Substitutions in a minibinder against oyster HARBI1

The target was the putative nuclease HARBI1 from oysters (Ostreidae), possibly a single domain of it. Its site was a largely hydrophobic surface of helices, strands and loops, with polar and charged residues among them.

Target sequence: MGHIAHLSNTRQDKIGFVESQYKIQSEAADIHGISQPSFSRMFMGVIDALNASLDNIIFPMGQEEILRTKEDFLRVANFPNVVGAIDGTLIPIMGMTGDDEHVFVCRKGFDAINMQGIVTADLRFTNIVCKYGGATHDAYILANSSIPEIMDQLPGGGWLLGDSGYPLRPWLMTPFLTPQAGQQEKYNASHIKTRNCVERAFGVLSPDFDVCTKQEELWPTPLQNV

Starting binder, 86 residues: MKKRDFSGVFRGDDPAEFKAFMISLTILVSALYKLLEDGPEDNRRFVVSRIEFTSRQLLDQAAERFPSPESARAIRRFRRKHLPRQ

Modelled complex:
Amino acid sequence: MGHIAHLSNTRQDKIGFVESQYKIQSEAADIHGISQPSFSRMFMGVIDALNASLDNIIFPMGQEEILRTKEDFLRVANFPNVVGAIDGTLIPIMGMTGDDEHVFVCRKGFDAINMQGIVTADLRFTNIVCKYGGATHDAYILANSSIPEIMDQLPGGGWLLGDSGYPLRPWLMTPFLTPQAGQQEKYNASHIKTRNCVERAFGVLSPDFDVCTKQEELWPTPLQNV
Amino acid sequence: MKKRDFSGVFRGDDPAEFKAFMISLTILVSALYKLLEDGPEDNRRFVVSRIEFTSRQLLDQAAERFPSPESARAIRRFRRKHLPRQ
């Protein structure tokens, strides 16, 4: 099975996952004698630490590699000068409580981290940002990343392909929302086909993270004597 | 990959901080691995190796800050389950 076509996207599955995450976080804090603000501070601190390691993925700035990247994308659907496809994905997490919860609640109603990635046609990541909560829009993450500076300085120029949730920039190409027949439809068809690599690189999202949230898997039974 | 100073993650030596840290790390590492489980193998390897490197550094600092036998067992259990990459 090369893809997960049967992964559940139903509202019921997502509601159940979010409720499970929220309950486990609340019960863990109560059982361990941890205040909710102290737990939230630690959780955000660990997120920042993990993201720092992901910021070390280096966007290629060598002319030979940039040219190969453009040629690889051109072979997909004749879209020229593409150096990457960009997208964000929501990683469901344990529900936060207290003052910080609004940062993590995404538009779909569950707590998440919004991970942004840039991918080449051969499905390699060239940039990852994983430090924002699910309430943060993709455009904000991009604007506050190193990517605008990288693209302004890119030898020979080029652009990223993003979905309609991104702002149009000289270095960021997005589809027409209501394409007119002819050239705009052809542009959108090429854009969609060329950008498909980032969806494949992320794989199919799975909302089923119950394995990482079970109390007994997180901490041995000594905590149950409370 | 470069070692980093994560001392700001831990404010003191309260055992409750150690537990909050271990729960947080377990949840985040597991969620990230699950997200990448069905993705391309080469991408998974690159992202996972960076997560493992940082997790090991965080666990080393936690072990230094919280040297009890109980903390040491929890860290070893985490490494065995989530950081087995040989």

All structures and binding effects described here were computed, not measured in a laboratory. Each candidate was built on the best design so far, called the reference, and compared with it.

1. V9L/A16L/P40A changed binder residues lying against target Met42 (Val9), near Gly33 and Ile34 (Ala16), and against Leu123 and Ala201 (Pro40). Predicted affinity was essentially conserved, and the reference stayed. Leu9 added target Gly45 and a hydrogen bond to Arg41, Leu16 packed on Gly33 and Ile34, and Ala40 moved to Arg124. Binder Asn43 lost its bond to target Leu123, so gains and losses may have cancelled.

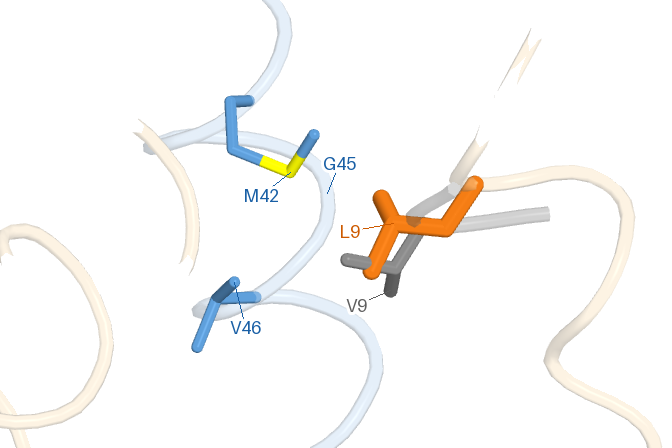
V9L beside target Met42, Gly45 and Val46, with the old side chain gray, the new one orange and target residues blue. Throughout, dashed lines are the polar contacts of just the one model drawn; the text goes by what most predictions agree on, which may be fewer bonds.

2. R11Q/L32V replaced a loop arginine close to the like-charged target Arg41 and a first-helix leucine that grazed target Leu50, Ile91, Met115 and Cys130. According to the structural model, binding decreased, and the pair was dropped. Gln11 hydrogen-bonded to Arg41, but Val32 had no steady contact. Shortening a hydrophobic side chain may have cost more than relieving the repulsion gained.

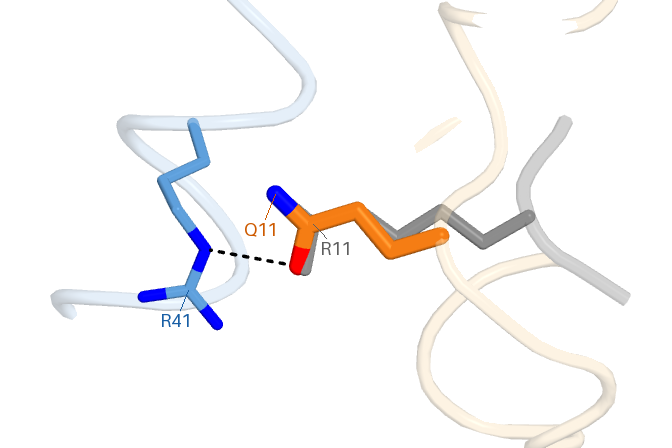
R11Q beside target Arg41.

3. N43F/R50H/R77N altered Asn43, which bonded to the backbone of target Leu123 and Phe125, Arg50, which met target Ser53 and Leu54, and Arg77, which skimmed target Pro220. The model estimated greatly diminished binding, and the candidate was discarded. It could not be placed reliably on the target. Losing the polar side chain at 43 was one possible cause, but was not tested alone.

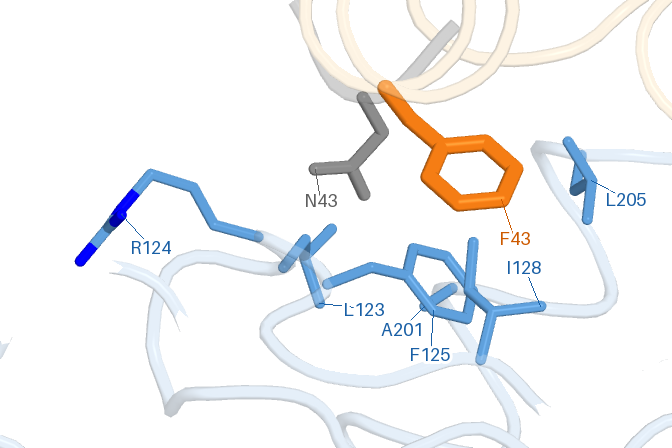
N43F with target Leu123, Arg124, Phe125 and their neighbors.

4. L28I/S55M/K81M changed Leu28, nestled among target Phe43, Val46, Ile47 and Leu50, Ser55, just within reach of Leu50, and Lys81, salt-bridged to target Glu217. The binder was predicted to bind worse, so the reference stood. No dependable binding position emerged. Isoleucine branches closer to the backbone and may have fitted the hydrophobic patch poorly, though the other substitutions could also have been responsible.

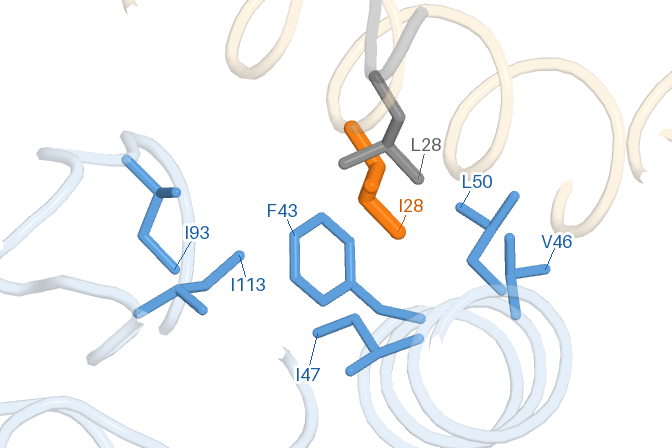
L28I among target residues including Phe43, Val46, Ile47 and Leu50.

5. F6Y/V47I/H82Y involved Phe6, resting on target Ala49, Val47, lightly touching target Leu54, Phe125 and Ile128, and His82, which had no steady partner. The predicted result was a far better binder, which became the reference. Tyr6 kept Ala49, Tyr82 stayed off the interface, and Ile47 packed on target Ile58 and Ile128. The binder also shifted, settling its Leu32 against target Leu54 and Met115. Closer hydrophobic packing plausibly helped, although no single substitution could be credited.

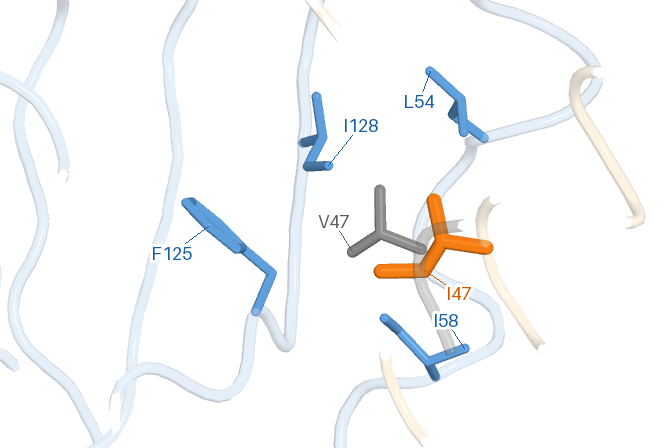
V47I with target Leu54, Ile58, Phe125 and Ile128.

6. L35F/F46Y changed Leu35, which lay on target Phe125, Phe202 and Leu205, and Phe46, which lay on target Ile57 and Ile58. The pair raised predicted binding and was carried forward. Phe35 reached target Thr89, Met115, Phe125 and Ile128, while Tyr46 kept only Ile58. The aromatic ring at 35 probably filled this hydrophobic pocket more fully, though its effect was not isolated.

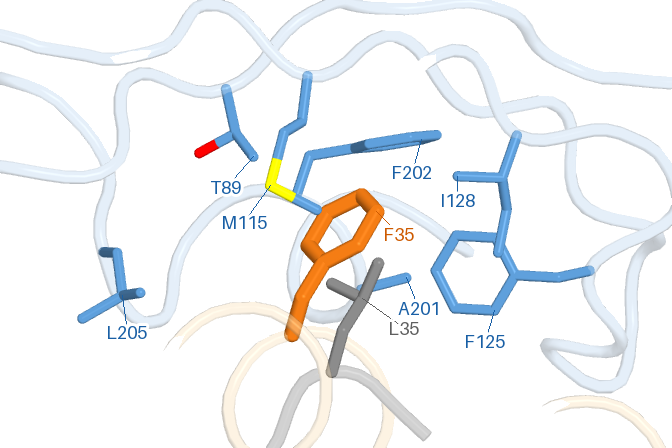
L35F in the pocket around target Thr89, Met115, Phe125 and Ile128.

7. S24E replaced a small first-helix residue pressed against target Phe43 and Val46. Predicted affinity was severely compromised, and serine was retained. The model found no convincing placement for the binder. Here the substitution stood alone: a longer, charged side chain probably could neither fit nor remain hydrated against this nonpolar surface.

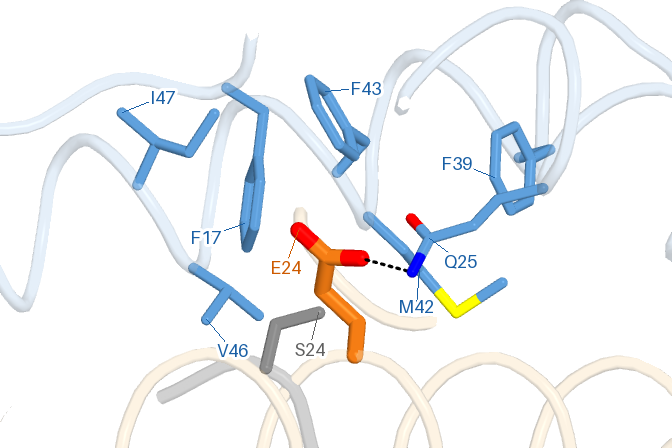
S24E facing target Phe39, Met42, Phe43, Val46 and nearby residues.

8. L32I/N43Y/R50L altered Leu32, packed on target Leu50, Leu54, Met115 and Cys130, and Asn43 and Arg50, bonded to the backbone of target Phe125 and Ser53, respectively. Modelled binding decreased, and the set was rejected. Tyr43 and Leu50 of the binder kept hydrogen bonds to the same partners, but Ile32 made only glancing contact, and the salt bridge from binder Asp42 to target Arg124 disappeared. As with valine, early branching at 32 may have loosened the packing.

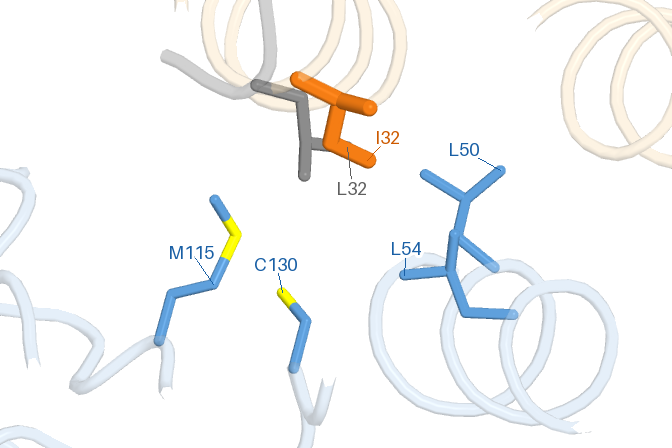
L32I with target Leu50, Leu54, Met115 and Cys130.

9. F10Y/R50H changed Phe10, on target Met42, and Arg50, which bonded to target Ser53 and leaned on Ile57. The model estimated diminished binding, so neither was kept. Tyr10 still met Met42, and His50 still bonded to Ser53 but packed on Asn56 instead of Ile57. The binder shifted, separating its Ser30, Leu32 and Asp42 from target Gln21, Leu50 and Arg124, respectively. These indirect losses may explain the decline.

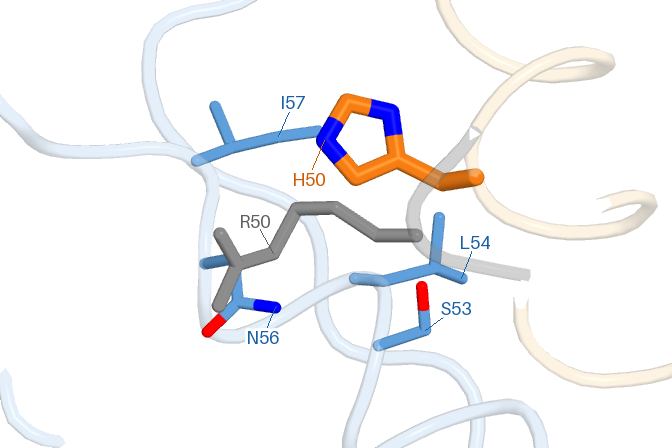
R50H with target Ser53, Leu54, Asn56 and Ile57.

10. F35E/I47V replaced the ring in the target's Met115 and Phe125 pocket and the isoleucine on target Ile58 and Ile128. The candidate was predicted to bind far worse and was set aside. Glu35 hydrogen-bonded to target Thr89 but left Met115, Phe125 and Ile128, while Val47 touched Phe125 and Ile128. Binder Leu32 also lost much of its packing. One hydrogen bond was unlikely to repay the cost of placing a charge in a hydrophobic pocket.

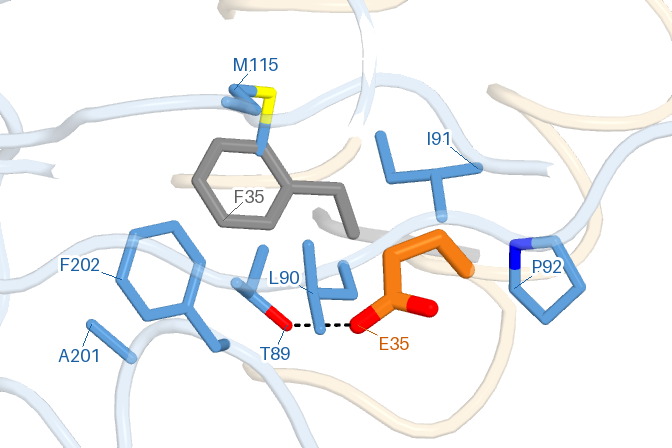
F35E with target Thr89, Ile91, Met115 and surrounding residues.

11. F35L/D38N/I47T changed the same two positions along with Asp38, a loop residue that brushed target Leu123, Arg200 and Val204. The binder was predicted to be about unchanged, and the reference stayed. In a shifted pose, Leu35 lay on target Met115, Phe125, Phe202 and Leu205, Asn38 bonded to the Arg200 backbone, and Thr47 bonded to Asn56. New polar contacts may have balanced lost packing, including that on target Met42 and Phe39.

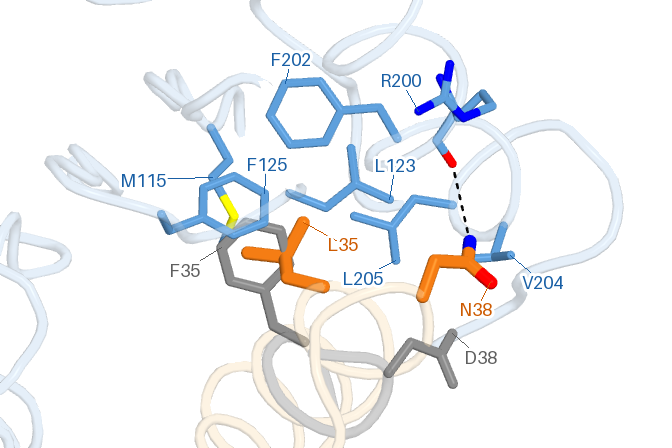
F35L and D38N with target Met115, Phe125, Arg200, Phe202 and their neighbors.

12. D38N was introduced alone, at the aspartate that had only brushed the target near Arg200. It raised predicted binding and gave the new reference. Asn38 hydrogen-bonded to the backbone of target Arg200 and Ala201 and packed on Ala201. Unlike a carboxylate, an amide can donate hydrogen bonds to backbone carbonyls, which probably explained the gain. It also suggested that F35L/I47T had offset this benefit in the previous candidate.

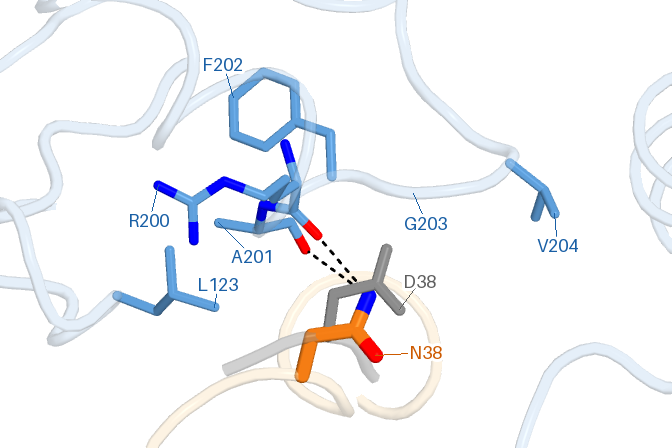
D38N with target Leu123 and the stretch from Arg200 to Val204.

13. F35W/K81F changed Phe35, now enclosed by target Thr89, Met115, Phe125, Ile128, Phe202 and Leu205, and Lys81, which no longer had a steady partner. Predicted affinity was compromised, and both were dropped. Trp35 kept those contacts and added target Gln116 and Gly117, while Phe81 grazed Ser20. However, binder Ile27, Leu32 and Asn38 each lost some packing. The larger ring may have wedged its neighbors away, so broader contact need not mean better fit.

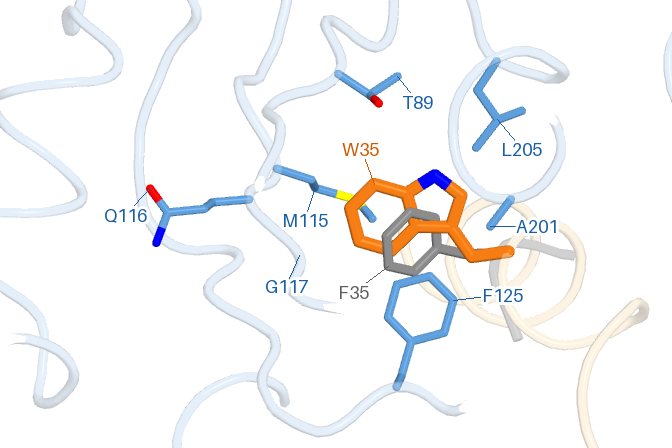
F35W with target residues including Met115, Gln116, Gly117 and Phe125.

14. M1L/P40A/I47V altered Met1, which had no steady contact, Pro40, on target Leu123 and Arg124, and Ile47, on target Ile57 and Ile128. The model left binding roughly unaffected, and the reference remained. Leu1 stayed free, Ala40 formed a backbone hydrogen bond with Leu123, and Val47 kept Ile128. The first helix traded some contacts for packing on target Trp219. Valine thus seemed tolerable at 47, pointing to F35E as the main problem in candidate 10.

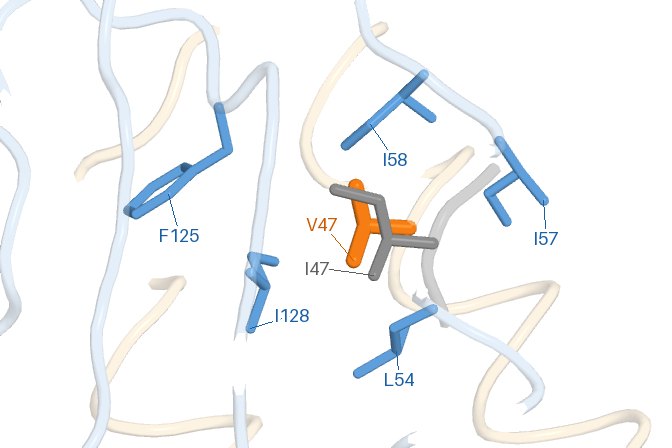
I47V with target Leu54, Ile57, Ile58, Phe125 and Ile128.

15. V9F/I27T/N43Q changed Val9, on target Met42, Ile27, on target Ile24, Gln25 and Phe43, and Asn43, which met target Arg124 and Phe125. Estimated binding diminished, and the candidate was not kept. Phe9 added target Gly45 and Val46, and Gln43 preserved the bond to Phe125, but Thr27 abandoned its old partners for Ile93 and Ile113. A smaller, polar residue may have suited this hydrophobic region poorly, although binder Ile47 and Arg50 also lost contacts.

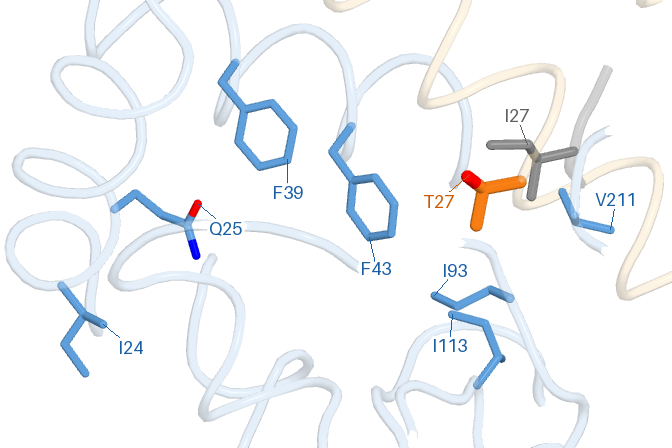
I27T with target Ile24, Gln25, Phe43, Ile93, Ile113 and nearby residues.

16. K34I/L36N/I51E replaced Lys34, lying along target Val204 and Leu205, Leu36, on target Phe125, and Ile51, on target Leu54. The binder was predicted to bind far worse, and the reference stood. Its position on the target became uncertain. Turning two hydrophobic contacts polar or charged was a plausible cause, but the individual effects could not be separated.

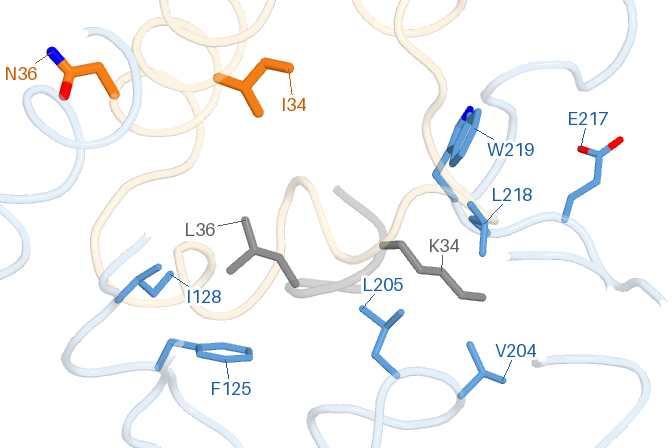
L36N and K34I laid onto the reference's pose, with target Phe125, Ile128, Val204, Leu205 and their neighbors.

The best design was candidate 12, which carried F6Y/L35F/D38N/F46Y/V47I/H82Y. It was predicted to bind far better than the starting design, with a confidently modelled interface.

Final binder: MKKRDYSGVFRGDDPAEFKAFMISLTILVSALYKFLENGPEDNRRYIVSRIEFTSRQLLDQAAERFPSPESARAIRRFRRKYLPRQ

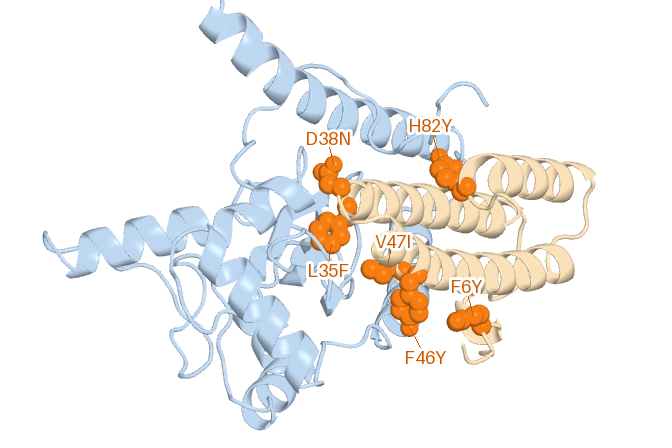
The final complex, with the target pale blue, the binder pale orange and side chains that differ from the start as orange spheres.

For this target, the predictions favored close hydrophobic packing along the binder's first helix. They favored a small residue at 24 against target Phe43 and Val46, with Ile27 and Leu28 alongside, leucine at 32 against target Leu50, Leu54, Met115 and Cys130, and phenylalanine at 35 in the pocket around target Met115 and Phe125. Hydrophobic residues at 36, 47 and 51 extended this surface, with isoleucine or valine acceptable at 47.

Around that core, the predictions favored asparagine at 38 for the backbone of target Arg200 and Ala201. The best design also paired binder Asp42 with target Arg124, and binder Asn43 and Arg50 with the backbone of target Phe125 and Ser53. They disfavored glutamate at 24 or 35 and, more tentatively, tryptophan at 35, side chains that branch near the backbone at 28 or 32, and polar residues at 27, 36 or 51. Only S24E and D38N were tested singly, so they gave the firmest of these predicted preferences.